Substitutions in a nanobody against a DUF2442 protein

The target is a DUF2442 domain-containing protein from Accumulibacter sp.

Target sequence: MDWEVLEARVLEHGRFHVKFADGLEGTVRFAPTAYRGVFAKLRDPEMFRQLYVNGYFVTWPGELDLAPDAMHHFIKESGEWLLQ

Starting nanobody, numbered sequentially along the chain: QVQLVETGGGLVQAGGSLRLSCAASGRGFIFLAMAWFRQAPGTEREFVALIAWSGSTKYADSVKGRFVISRDNDKNMAYLQMNSLKSEDTAIYYCGATWVSGSFKPTNEDFFQYWGQGTQVTVSS

Folding the sequences together gives this model.
Amino acid sequence: MDWEVLEARVLEHGRFHVKFADGLEGTVRFAPTAYRGVFAKLRDPEMFRQLYVNGYFVTWPGELDLAPDAMHHFIKESGEWLLQ
Amino acid sequence: QVQLVETGGGLVQAGGSLRLSCAASGRGFIFLAMAWFRQAPGTEREFVALIAWSGSTKYADSVKGRFVISRDNDKNMAYLQMNSLKSEDTAIYYCGATWVSGSFKPTNEDFFQYWGQGTQVTVSS
Repeated sequence: MDWEVLEARVLEHGRFHVKFADGLEGTVRFAPTAYRGVFAKLRDPEMFRQLYVNGYFVTWPGELDLAPDAMHHFIKESGEWLLQ
Repeated sequence: QVQLVETGGGLVQAGGSLRLSCAASGRGFIFLAMAWFRQAPGTEREFVALIAWSGSTKYADSVKGRFVISRDNDKNMAYLQMNSLKSEDTAIYYCGATWVSGSFKPTNEDFFQYWGQGTQVTVSS
């Protein structure tokens, strides 16, 4: 699957780098407005740093799986997904 | 930057039908999970139906067999077909959307990042 995530690493609070199985790489960045609902806990840098790859998904504890095909699509388009 | 606009609400007699529409703007609709929630006077917003980006669905027990959620990815639309309407279906209906993965079919409103303004459905006897 093109959108399968192989690696992800935190660059700074609210920003991480991801590498996909097809060789695509890029970043995801959380806008200040993104920290709401179940994402509110990620406003804490310690919680944000706990991201990991689970199977083929970027996730945080609590099953916060980001849609990897959305991530792949926006990164392919512009190098970065600004999640708002 | 997903924006959602609901249409199709109105007044209908018990036993009747309505179809609600949710138009989405912005990019990446096909990757969103789409859902309908409703809120009756004096109650909390409650889950009605969800359609994942994969097309798989989930329904609240109170609407199973009567409501059908669907999506048209070419038109960036989600729909709620409501049949056999009852007075207890009277509520403001809200369309919601989320980037959270469809493998977890979220029914808690906190998982939904984007919301429409709501559309009123009133079922009279």

Every structure and outcome here is computed, and none rests on a binding measurement.

What does W99I do in the binder's CDR3? The variant is expected to be a weaker binder. The tryptophan lies against the target's A70, F74 and W81 and shares a backbone hydrogen bond with A67, whereas the isoleucine variant cannot be placed reliably. A broad ring probably covers this hydrophobic patch better than a short, branched chain.

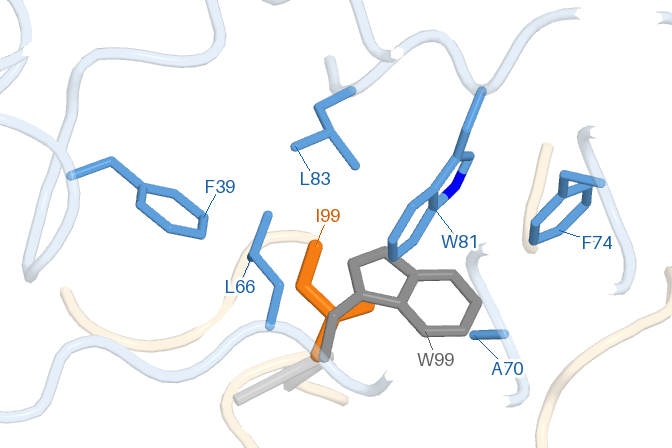
W99I near the target's A70, F74 and W81, with the old side chain gray, the new one orange and target residues blue. These views use one predicted model apiece and draw its polar contacts as dashes; only those that persist from model to model count as bonds in the text.

How does Y114I, also in CDR3, compare with the start? The calculation disfavors it. The tyrosine only grazes the target's R36 and Q84, yet with isoleucine the binding position becomes uncertain. Such light contacts hardly explain the loss, so the ring may also support the binder's own loop.

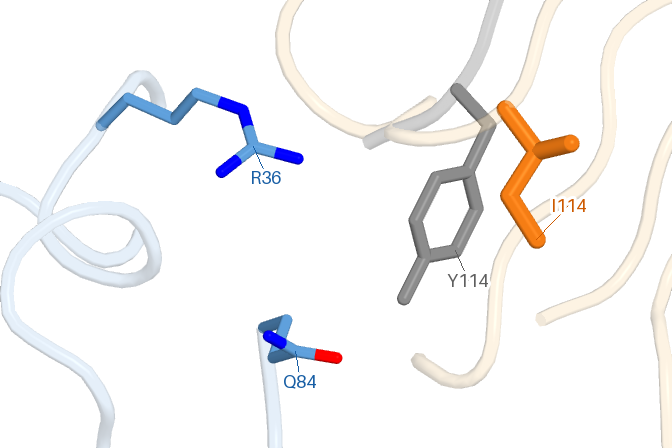
Y114I beside the target's R36 and Q84.

Does lengthening a CDR3 acid with D110E matter? The predicted outcome is about the same. Both residues hydrogen bond to the target's V38 backbone through their own backbone, which plausibly makes the extra carbon unimportant.

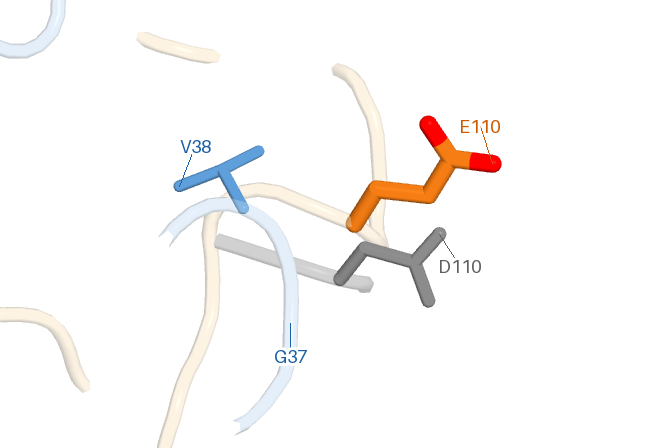
D110E with the target's G37 and V38.

What follows from G28N in CDR1? A weaker binder is expected. The glycine just brushes the target's F74, and the asparagine variant has no dependable placement. Glycine can adopt backbone angles that strain other residues, and this loop may need that freedom.

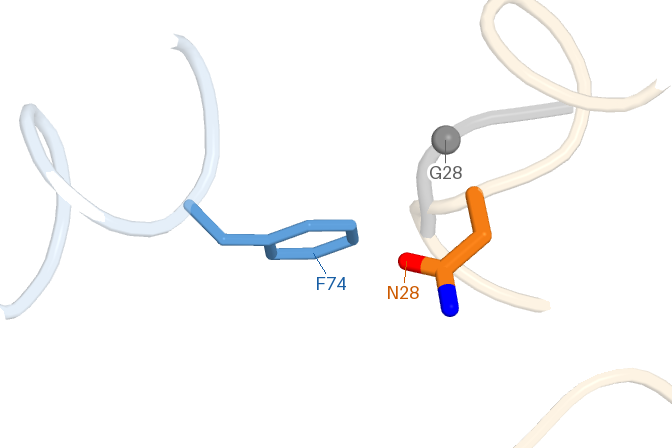
G28N near the target's F74.

How does Q113D fare in CDR3? It is disfavored by the calculation. The glutamine rests against the target's F39 and makes a backbone hydrogen bond to R36, while the aspartate leaves the modelled complex uncertain. A shorter, charged side chain may suit the aromatic neighbor poorly, despite the arginine nearby.

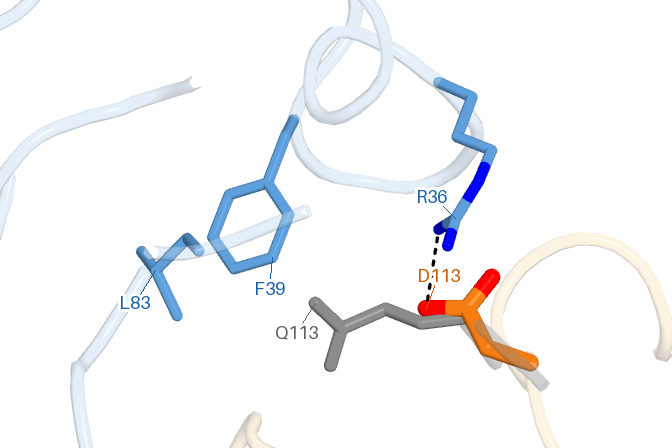
Q113D among the target's R36, F39 and L83.

What happens with G28R in CDR1? This variant is expected to be a weaker binder than the start. Glycine's faint contact with the target's F74 again gives way to an unreliable placement. Two quite different replacements share this result, suggesting that the site favors having no side chain.

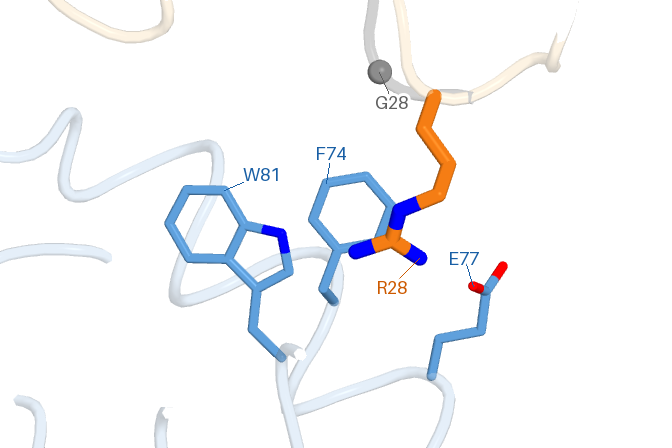
G28R, laid onto the earlier design's pose, with the target's F74, E77 and W81.

What is the effect of removing a CDR1 charge with R27Q? The calculation is essentially indifferent. Glutamine keeps arginine's contact with the target's F74 but gives up the salt bridge to E77, and the binder's Q113 loses its hydrogen bond to the target's R36. Neither polar link appears essential, and R27 stays.

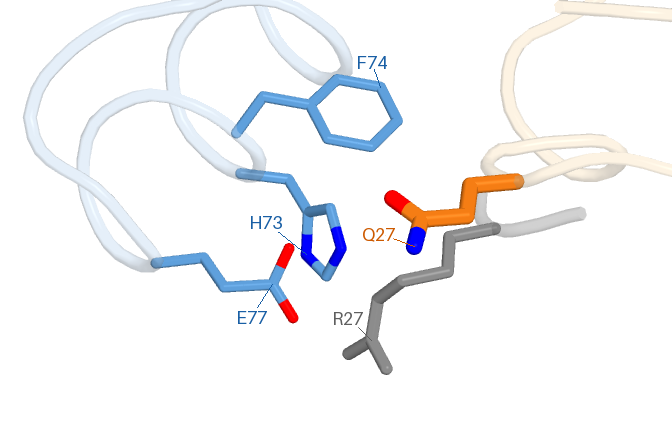
R27Q alongside the target's H73, F74 and E77.

How does an aromatic ring in CDR3, through Q113Y, work out? The variant is expected to bind more weakly. Glutamine's contacts with the target's R36 and F39 are replaced by no trustworthy arrangement. Together with the aspartate result, this suggests a site suited to a flexible, neutral chain of moderate size.

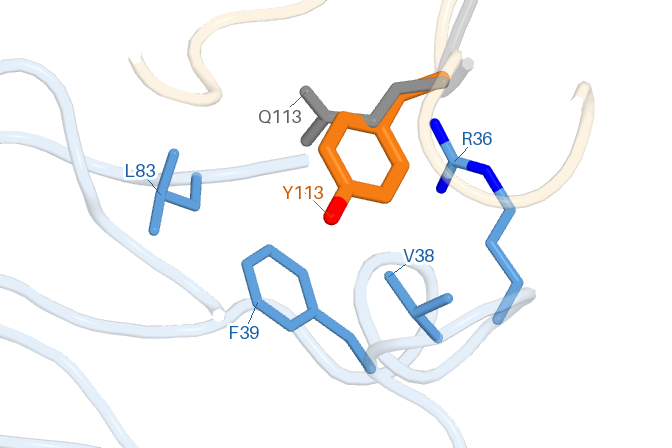
Q113Y with the target's R36, V38, F39 and L83.

Does K105R, exchanging one positive residue for another in CDR3, make a difference? The calculation favors it, and it becomes the best design so far. Neither side chain touches the target consistently, but the binder's S101 picks up a new backbone hydrogen bond to the target's D65. Any benefit is presumably indirect, perhaps through the shape of the loop.

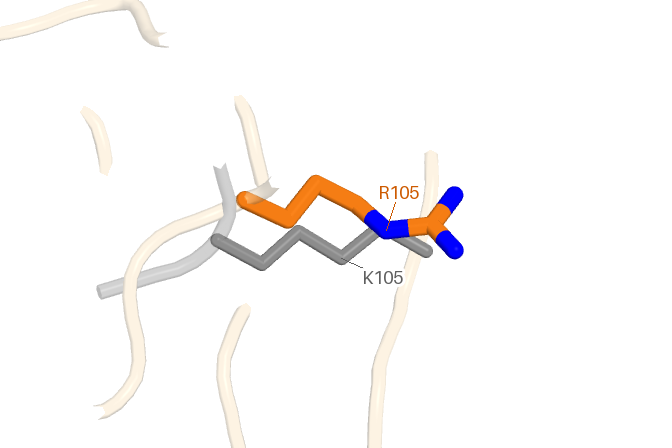
K105R, with no target residue close enough to be drawn.

With R105 in place, what does Y114G do? A much weaker binder is expected. The tyrosine now lies against the target's R36 and Q84, and the glycine variant cannot be positioned with confidence. Isoleucine was also unfavorable, so the ring itself probably matters, whether as a contact surface or as a brace for CDR3.

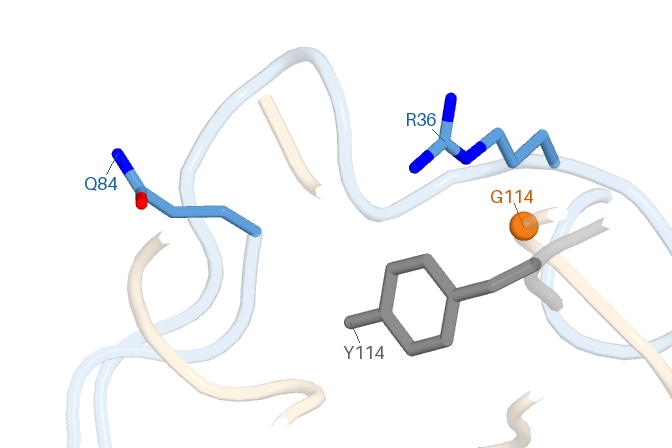
Y114G beside the target's R36 and Q84.

What comes of S101R in CDR3? It is strongly favored by the calculation and joins R105 in the best design so far. Serine touches the target's F57 and A67 and has a backbone hydrogen bond to D65. Arginine keeps these partners, also leans on D65 and forms a salt bridge with D69, while the binder's V100 comes into contact with the target's L64. A long, positive side chain seems well matched to this acidic stretch.

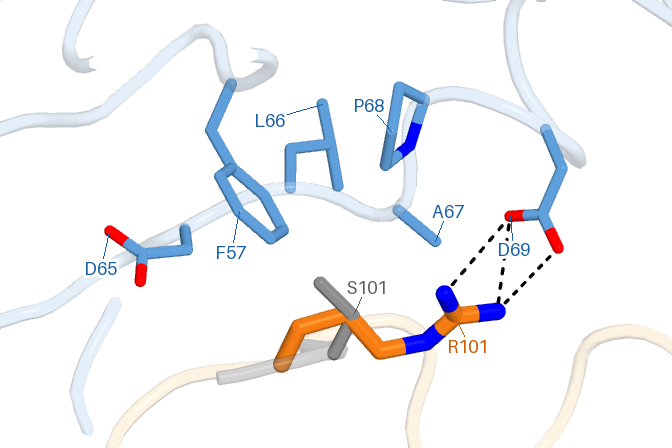
S101R with the target's F57, D65, A67 and D69.

What about another CDR3 arginine, from T107R? The prediction hardly moves, so T107 remains. Neither residue has a lasting contact with the target, and the binder's R101 loses its close fit against the target's F57 and D65 at no evident cost. Added positive charge seems to offer little without a partner.

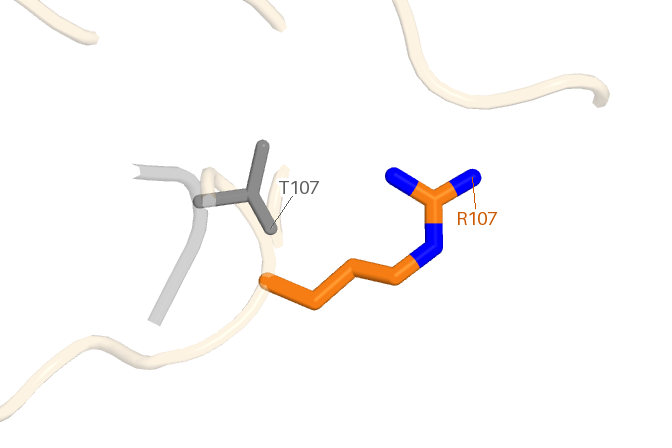
T107R, with no target residue within drawing range.

How does the methyl group added by G102A affect CDR3? The calculation disfavors the substitution. Glycine skims the target's E63 and D65, whereas alanine makes no persistent contact. The lost contacts are slight, so reduced backbone freedom next to the binder's R101 may be the larger factor.

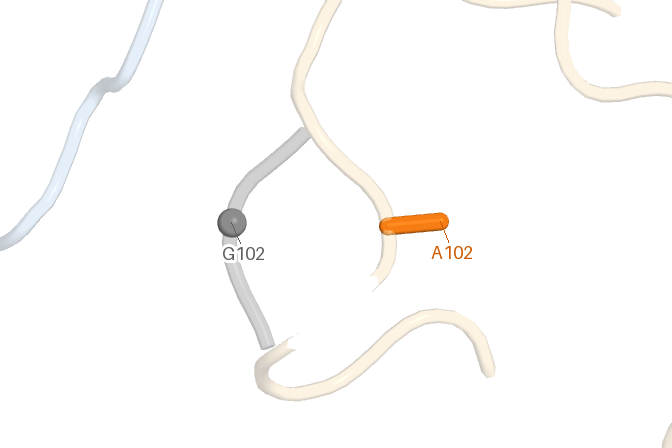
G102A, with the old binder laid onto the new pose and no target residue near enough to draw.

What does trimming a CDR3 side chain with V100A do? The variant is expected to be a stronger binder and is carried forward as the best design so far. Valine touches the target's F39 and L64, and alanine only F39. Elsewhere the binder's Y114 settles against the target's R36, and the binder's R101 leaves the target's F57. The smaller residue may let the loop seat more comfortably.

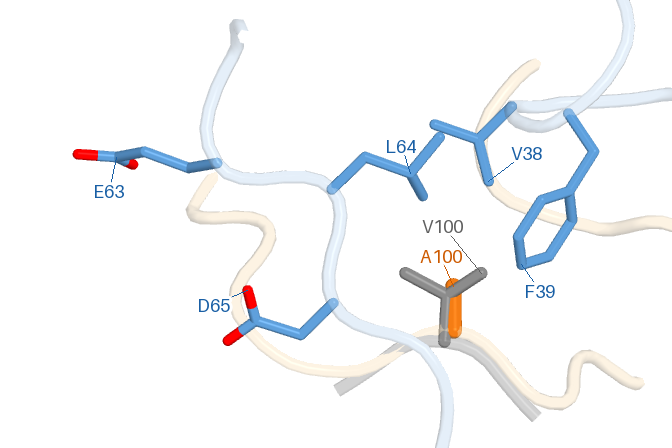
V100A amid the target's V38, F39 and L64.

How does R101N compare with this design? The calculation strongly disfavors it. Asparagine retains the backbone hydrogen bond and contact with the target's D65 and touches F57, but loses the A67 contact and the salt bridge to D69. Since serine also lacks that bridge and fares far worse than arginine, reaching D69 with a positive charge is the likeliest advantage.

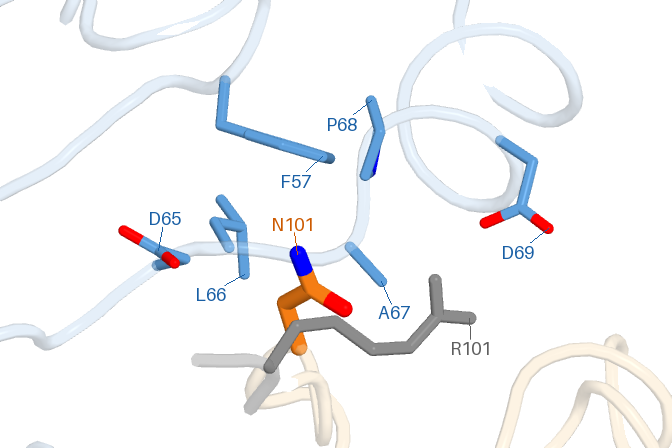
R101N with the target's F57, D65, A67 and D69.

What results from enlarging a CDR1 ring with F31W? The variant is expected to be a weaker binder. Both rings lie against the target's D69, A70 and H73, so the contacts do not explain the difference. Tryptophan may simply fit this helix surface less well.

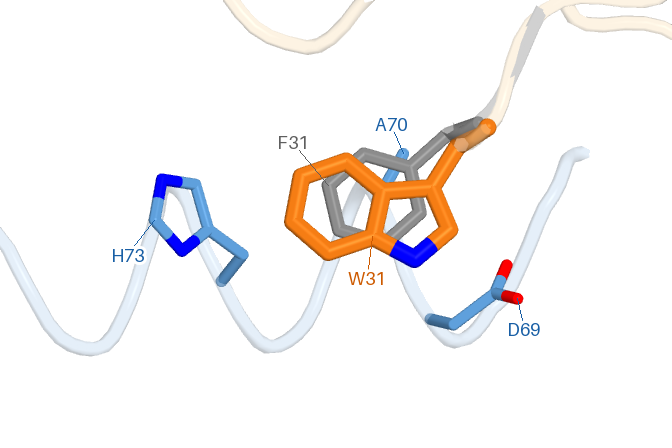
F31W against the target's D69, A70 and H73.

Does R27K in CDR1 change the outlook? The calculation finds it about equal, and R27 is kept. Lysine preserves the contact with the target's F74 and the salt bridge to E77, while the binder's S103 gains a hydrogen bond to the target's E63. Arginine, lysine and glutamine all reach F74, which may matter more than their charge.

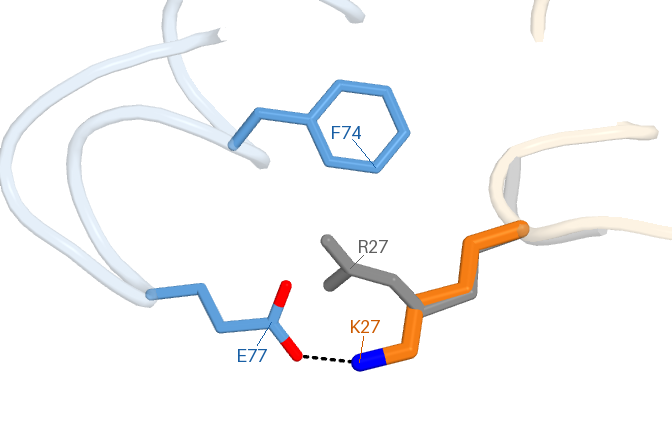
R27K near the target's F74 and E77.

Where does A100I in CDR3 lead? A weaker binder is expected, and alanine stays. Isoleucine keeps the contact with the target's F39 and adds L64, but the binder's Q113 parts from the target's F39 and its Y114 from the target's R36. Both valine and isoleucine trail alanine, suggesting that branched bulk here displaces other parts of the loop.

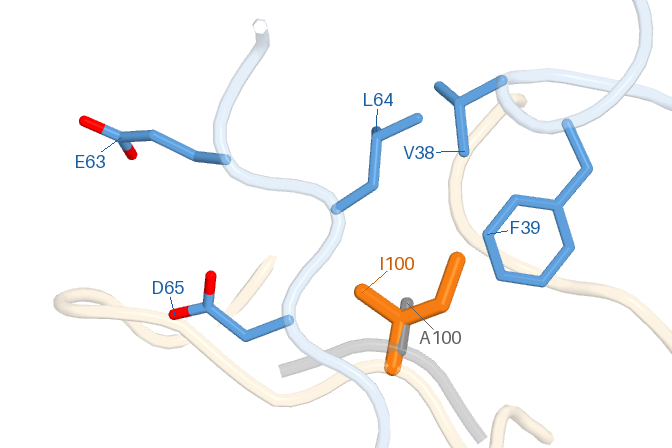
A100I amid the target's V38, F39 and L64.

The best design overall carries K105R, S101R and V100A. It is expected to be a much stronger binder than the start, and its interface is predicted with confidence.

Final sequence: QVQLVETGGGLVQAGGSLRLSCAASGRGFIFLAMAWFRQAPGTEREFVALIAWSGSTKYADSVKGRFVISRDNDKNMAYLQMNSLKSEDTAIYYCGATWARGSFRPTNEDFFQYWGQGTQVTVSS

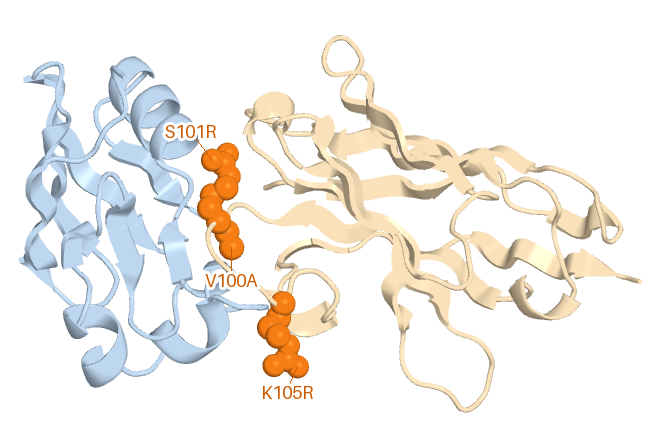
The final complex, with the target pale blue, the binder pale orange and side chains that differ from the start as orange spheres.

For this target, the predictions favor a binder whose CDR3 carries most of the interface. They call for a large aromatic at binder position 99 over the target's A70, F74, W81 and L83, a small alanine at 100 beside the target's F39, and arginine at 101, bonded to the target's D65 backbone and reaching D69. The binder's Q113 and Y114 are preferred around the target's R36, F39 and Q84, as is its F31 against the target's D69, A70 and H73. Arginine is favored over lysine at binder position 105, apparently indirectly.

There is latitude at binder position 27 for arginine, lysine or glutamine, at 110 for either acid, and at 107 for threonine or arginine. The predictions argue against replacing the binder's glycines at 28 and 102, removing its rings at 99 and 114, enlarging 31 or 100, putting aspartate or tyrosine at 113, or leaving a short, neutral residue at 101.